Mutating a minibinder against ADP-ribose pyrophosphatase

The target, ADP-ribose pyrophosphatase: MKVVESKYMYKGKILNLRVDKIQLPDHEEVTREVVEFIGACAVVPVLDDTIIFVKQYRHPAGKKLLEIPAGKLEPGENIEETAERELKEEIGYRALDLHKIGEFYLTPGYSTEKIHIFIAQNLIPESLPRDKGEDIEVVKLPQVRVYRMLKRGEFEDAKTIIGLFYFFNKFTSGL

The starting binder, a 68-residue miniprotein: DKLEELIEVLIEQAEEKLKKGQDLSEELIKMLLEIAKIDKDALEDKIERLAQKRGNDKTFIQILKIIN

Structure prediction before any mutation:
Amino acid sequence: MKVVESKYMYKGKILNLRVDKIQLPDHEEVTREVVEFIGACAVVPVLDDTIIFVKQYRHPAGKKLLEIPAGKLEPGENIEETAERELKEEIGYRALDLHKIGEFYLTPGYSTEKIHIFIAQNLIPESLPRDKGEDIEVVKLPQVRVYRMLKRGEFEDAKTIIGLFYFFNKFTSGL
Amino acid sequence: DKLEELIEVLIEQAEEKLKKGQDLSEELIKMLLEIAKIDKDALEDKIERLAQKRGNDKTFIQILKIIN
Repeated sequence: MKVVESKYMYKGKILNLRVDKIQLPDHEEVTREVVEFIGACAVVPVLDDTIIFVKQYRHPAGKKLLEIPAGKLEPGENIEETAERELKEEIGYRALDLHKIGEFYLTPGYSTEKIHIFIAQNLIPESLPRDKGEDIEVVKLPQVRVYRMLKRGEFEDAKTIIGLFYFFNKFTSGL
Repeated sequence: DKLEELIEVLIEQAEEKLKKGQDLSEELIKMLLEIAKIDKDALEDKIERLAQKRGNDKTFIQILKIIN
């Protein structure tokens, strides 16, 4: 396949929308709508027998969601630096032990967004200022409660579900 | 009332074995599964309350995995 033309229909603060014209091997041309997104990190923060979440309003969902801390990659940061910065900004902790679970496409049918998910352990207090206008509630939940919630389907955020399943599978794989 | 006492005794037996890295007996697993058929919410509520009281969530998560 060969991209013969790309045109940006919108360039915004969060995402870009482009339309690609591609030529198939048989010379047929098709269009593909692409949502361009730089990518994000998300972290499962483990504090003793709790997991730390954030609760924040998500305008596209029209409600508050309970999520693991997450944020966009910034220019000049590697993915570990992004994960550590987001922890300090959102929940006020630095992780002494940061383990990458993996990286995942979220909606590859139209979006370039890839999310990098980590588990953070051995947390110590260390804060960075939050962005202006962010209203983030920090929610600490016991791991047993979180596991029950996960099995009951009470989480609605995909990166949170992925991170939690990896955490609980790794943590209790020896049964 | 008697069921709640049995639930607590069985959870405590499971906790003791798992903290020592030991396997649960087939009989203990069968009893936990039978209680889960009767009232899974009551069993899970008790597991959670004991975990909050004792703070060893890893062990109690292992018990939850057995009954799920």

The site lies on two helices near the target's C-terminus and has two characters. Target residues R145, R148 and R152 form a basic edge, met by D41, E44, D45 and E48 on the binder's helix 3. Beside it, target V144, Y147, F168, F171 and T172 form a largely nonpolar patch, covered by the binder's helix 4. The start of that binder helix lies against target Q143 and a loop carrying target D49.

All structures and binding effects described here come from computation, and none from measurement. Each candidate is made from, and compared with, the best design so far, which I call the template. Mutations are always in the binder.

1. If the binder takes on D57Q and N68D, its engagement with the target is predicted to improve. D57, at the start of helix 4, puts a negative charge beside target D49. Glutamine removes that repulsion and still hydrogen-bonds to the backbone of target Q143 and V144. At the binder's C-terminus, N68 only grazes target K151, whereas D68 hydrogen-bonds to target Y147. Either change could be responsible, and both enter the template.

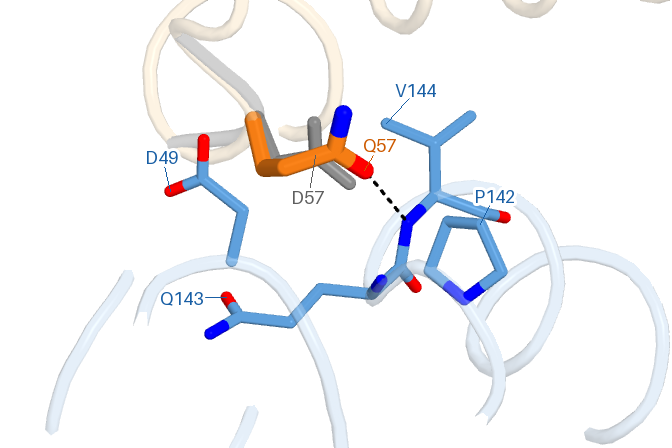
D57Q beside target D49, P142, Q143 and V144, with the old side chain gray, the new one orange and target residues blue. Dashes in these pictures mark polar contacts in a single prediction; some don't hold up in repeat predictions, and the text doesn't count them.

2. The E48D candidate is modelled as a weaker binder than the template. E48 on helix 3 lies against target V144, R145 and R148 and forms salt bridges with the arginines. Aspartate keeps the charge pairing but, being a methylene shorter, no longer rests against R145. The reach of the side chain seems to matter as well as its charge, and E48 stays.

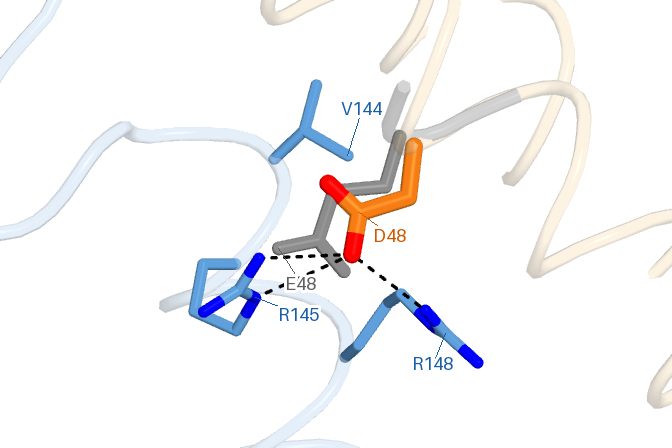
E48D with target V144, R145 and R148.

3. With I61V, the candidate is expected to outperform the template. This helix 4 residue sits in the middle of the nonpolar patch, and valine touches target Q143, V144, Y147 and F168 just as isoleucine does. The gains are nearby: the backbones of binder N56 and Q57 now hydrogen-bond to target D49, and Q57 meets target P142. Perhaps the smaller side chain lets the helix settle closer. V61 is carried forward.

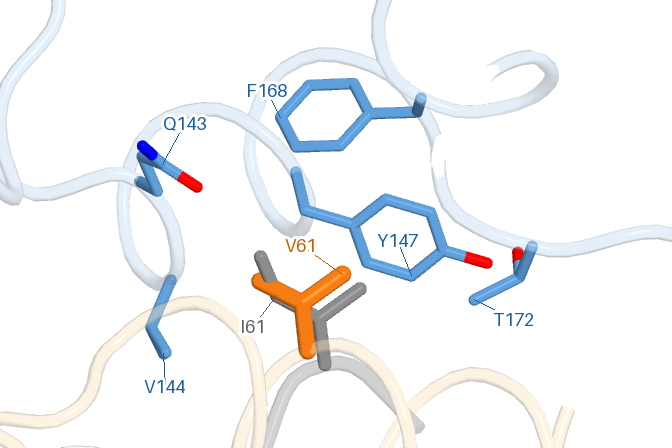
I61V among target Q143, V144, Y147, F168 and T172.

4. For Q52N, the predicted binding outlook is positive. The residue lies late in helix 3, at the rim of the interface, where glutamine and asparagine alike only brush target P142. The contacts do not explain the gain, but N52 joins the template.

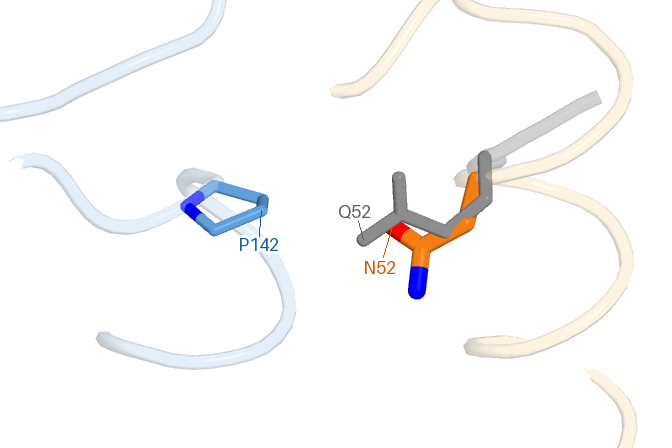
Q52N near target P142.

5. Introducing E44R, L64P and D68E is predicted to impair binding severely. The candidate has no reliable placement on the target, so we can only reason from the template. There, E44 pairs with target R148, L64 lies against target Y147 and R148, and D68 engages target Y147 and K151. Arginine at 44 would face a like charge, and proline at 64 would probably distort helix 4, but the effects cannot be separated. None of the mutations is kept.

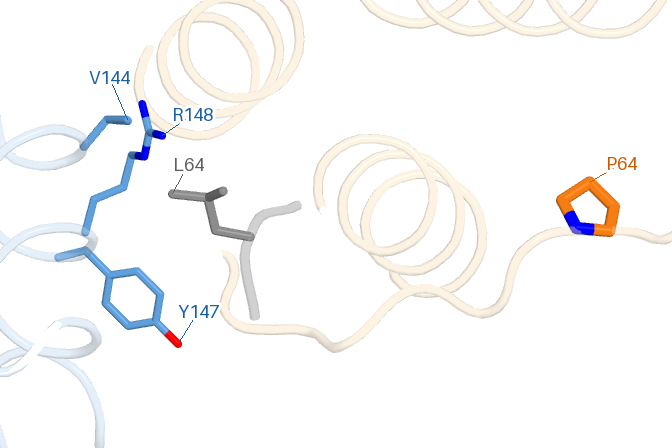
L64P near target V144, Y147 and R148, with the candidate laid onto the template's pose.

6. The candidate carrying E5K, K58R and Q62K comes out about level with the template in predicted binding. Position 5, on helix 1, makes no lasting contact with the target in either form. On helix 4, K58 rests against target T172, while arginine only skims target D49, Q143 and L175. Lysine at 62 touches target L175 as glutamine does. These positions appear to tolerate this set of long polar side chains, and the template is unchanged.

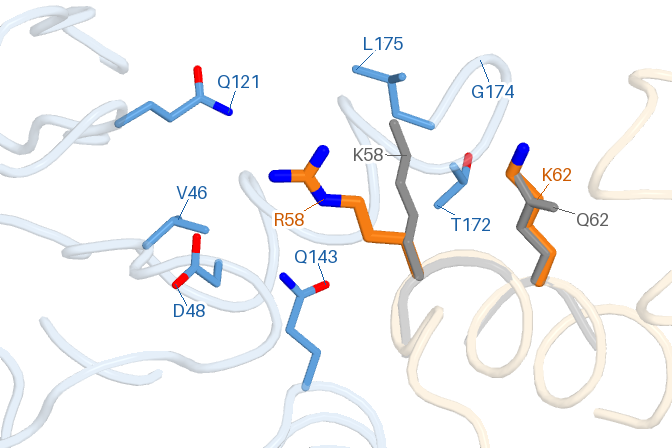
K58R and Q62K, with target residues including Q143, T172, G174 and L175.

7. With N56H, the candidate should roughly match the template in modelled binding. Residue 56 sits in the loop leading into helix 4 and hydrogen-bonds to target D49 through its backbone. Histidine offers the same backbone, which probably explains the indifference. The template keeps N56.

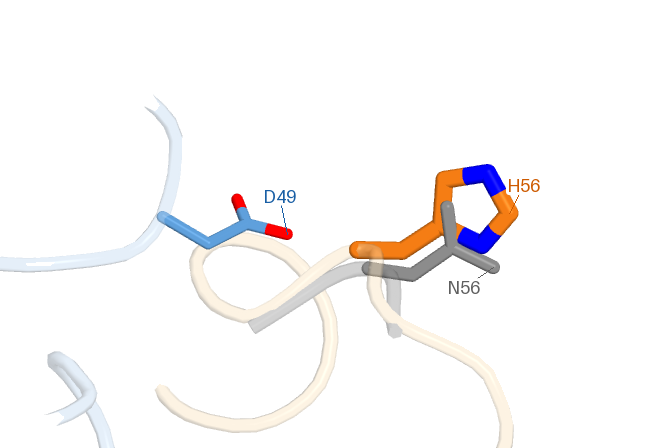
N56H beside target D49.

8. For D45E with Q57M, the computed outlook is strongly negative. D45 on helix 3 forms a salt bridge with target R148, which the longer glutamate hardly reaches in this pose. Methionine still fills the space by target D49, P142 and V144, but it cannot reproduce glutamine's hydrogen bonds to the backbone of target Q143 and V144. Binder N56 and K65 also lose their hydrogen bonds to target D49 and T172, respectively, and V61 leaves target Q143. Both mutations remove polar anchors, so either could be costly, and both are dropped.

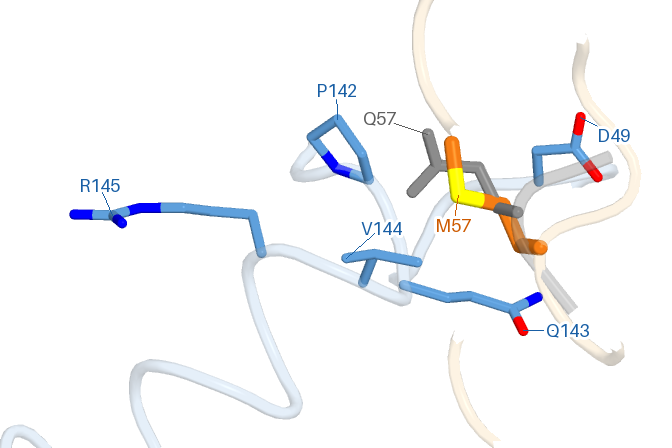
Q57M with target D49, P142, Q143, V144 and R145.

9. If the binder acquires D23K, N56H and K65I, its engagement is expected to strengthen. Loop residue 23, previously clear of the target, now reaches target L175, and H56 keeps the backbone bond to target D49. At 65, lysine's hydrogen bonds to target F168 and T172 give way to isoleucine lying against target Y147, F171 and T172, a plausible fit for this nonpolar surface. Binder V61 and Q62 also gain contacts with target F171, and binder I66 with target L175. Since N56H is neutral alone, the benefit probably involves K23, I65 or both. All three enter the template.

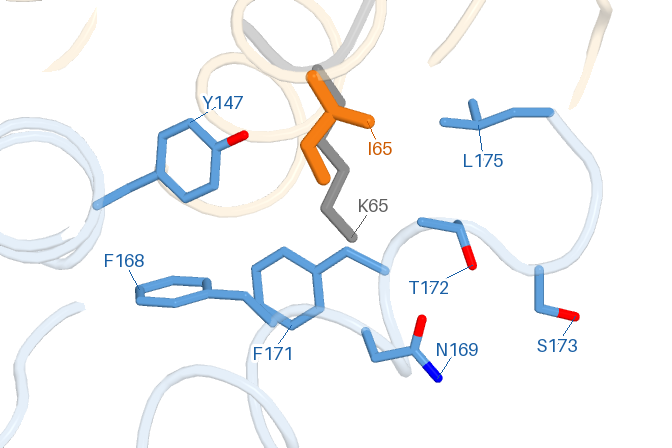
K65I with target residues including Y147, F168, F171, T172 and L175.

10. The candidate with D45Y and Q57E is predicted to bind more weakly than the template. Tyrosine gives up the salt bridge to target R148, and binder L64 loses touch with that arginine too. E57 retains the hydrogen bonds to the backbone of target Q143 and V144, and its own backbone bonds to target D49, but it returns a negative charge to that aspartate's neighborhood. Lost attraction and renewed repulsion may both contribute. Neither mutation is kept.

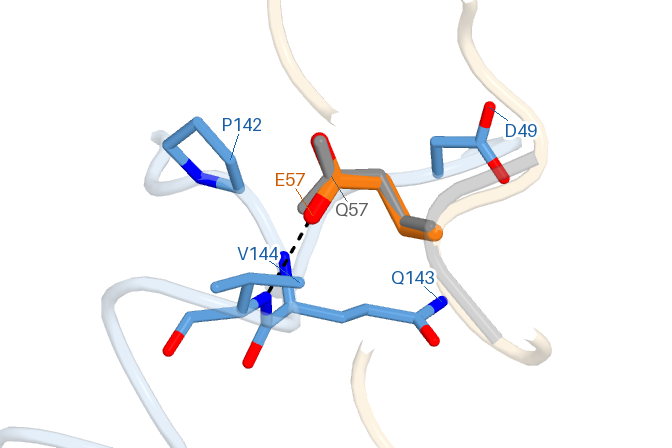
Q57E beside target D49, P142, Q143 and V144.

11. Against L18K, E44D and L64E together, the template is by far the better binder in the predictions. No convincing bound arrangement emerges for the candidate. In the template, L18 on helix 1 only grazes target L175, E44 pairs with target R148, and L64 covers target Y147 and R148. Charging the two leucines could disturb the binder's fold or its nonpolar face, while a shorter acid at 44 may reach less well. The causes remain entangled, and the template stands.

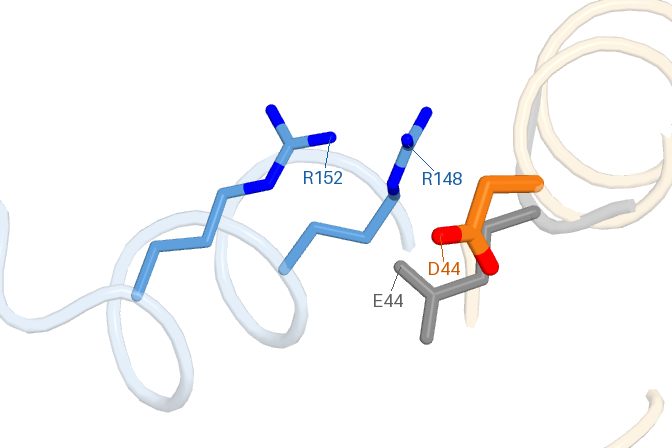
E44D near target R148 and R152, with the candidate laid onto the template's pose.

12. For Q57R, the predicted outlook is sharply negative. One might expect arginine to pair with target D49, but it finds no stable contact at all, and glutamine's hydrogen bonds to the backbone of target Q143 and V144 disappear. Binder H56 takes up contacts with target D49, P142 and V144, while binder A51 leaves target V144 and L64 leaves target R148. Arginine seems to fit this niche poorly, and the nearby target arginines may repel it. Q57 stays.

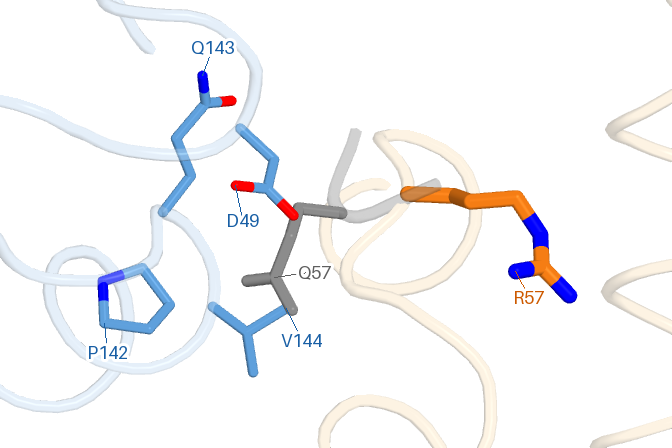
Q57R with target D49, P142, Q143 and V144.

13. Adding E44N, N52D and K58H is expected to weaken engagement. N44 still lies against target R148 and keeps its backbone hydrogen bond, but a neutral amide cannot form the salt bridge. Binder D41 also loses its pairing with target R152, and L64 its contact with target R148. D52 and H58 touch target P142 and F171 much as their predecessors do. A loosened hold on the basic edge is the likeliest reading, though E44N is not tested alone. The template is retained.

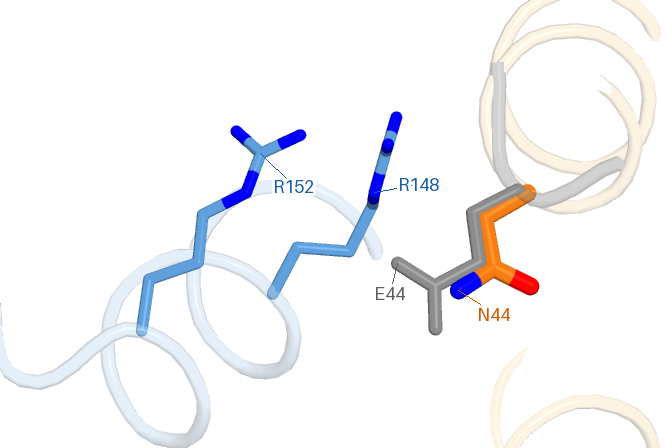
E44N with target R148 and R152.

14. The candidate with L18Q, D45E and N52R is modelled as a much weaker binder. Positions 18 and 52 lose only glancing contacts, with target L175 and P142 respectively. The clearest change is again that E45 fails to form the salt bridge to target R148. Both candidates containing D45E fare very poorly, which casts suspicion on it, although other mutations accompany it each time. None is carried forward.

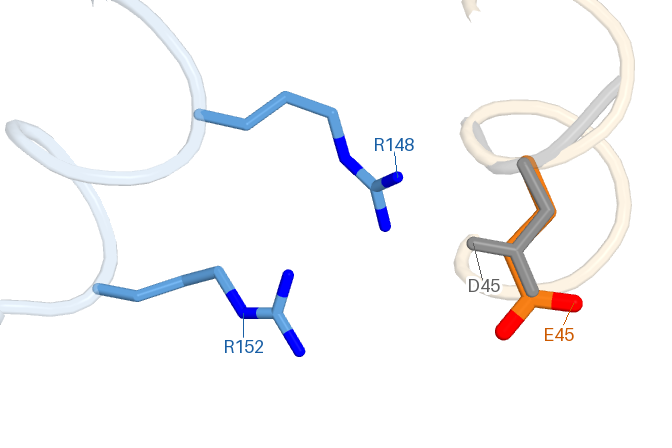
D45E with target R148 and R152.

15. With D41E and K58M, the template is predicted to remain the better binder. E41 preserves the salt bridge to target R152. Methionine at 58 extends lysine's contact with target F171 to include target F167 and F168, but binder V61 and I65 both lose F171. The new nonpolar contacts may come at the expense of better ones, though D41E could also contribute. Neither mutation is adopted.

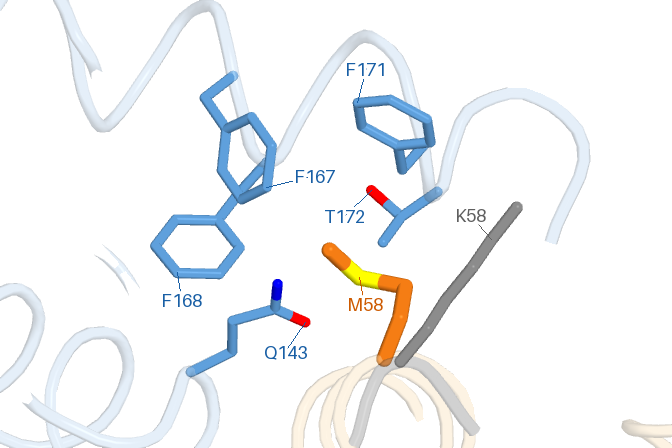
K58M among target Q143, F167, F168, F171 and T172.

The best design overall is candidate 9, which differs from the start by D23K, Q52N, N56H, D57Q, I61V, K65I and N68D. It is predicted to bind far better than the starting design, and its interface is modelled with confidence.

Its sequence: DKLEELIEVLIEQAEEKLKKGQKLSEELIKMLLEIAKIDKDALEDKIERLANKRGHQKTFVQILIIID

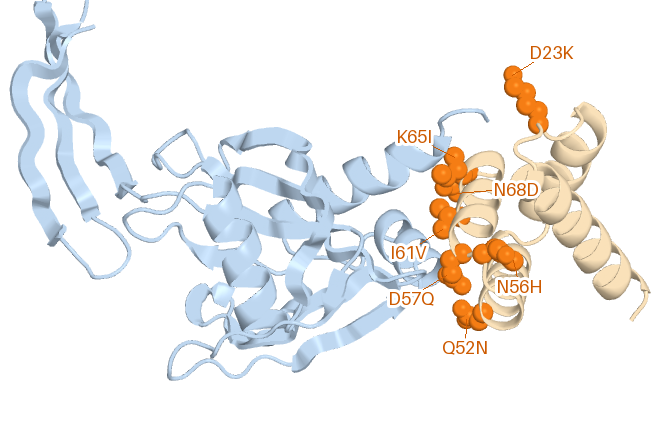
The final complex, with the target pale blue, the binder pale orange and the side chains that differ from the start shown as orange spheres.

Along the target's basic edge, the predictions favor binder acids of particular lengths: D41 for target R152, E44 and D45 for R148, and E48 for R145 and R148. Only E48 is tested alone, but every candidate that alters one of these acids is predicted to bind less well, even when the charge is conserved.

Over the target's nonpolar patch, they favor compact aliphatic side chains on helix 4: valine rather than isoleucine at 61 and, on less direct evidence, leucine at 64 and isoleucine at 65. At binder position 57 they favor glutamine, which hydrogen-bonds to the backbone of target Q143 and V144 without bringing a charge. Around the rim, N52 is favored for reasons the contacts leave unclear, K23 and D68 add contacts with target L175 and Y147, and position 56 accepts asparagine or histidine.

The predictions argue most directly against arginine at 57 and a shortened acid at 48. From the combined mutations, they also caution against methionine or an acid at 57, proline or a charge at 64, and any change at 44 or 45 that gives up the salt bridge to target R148.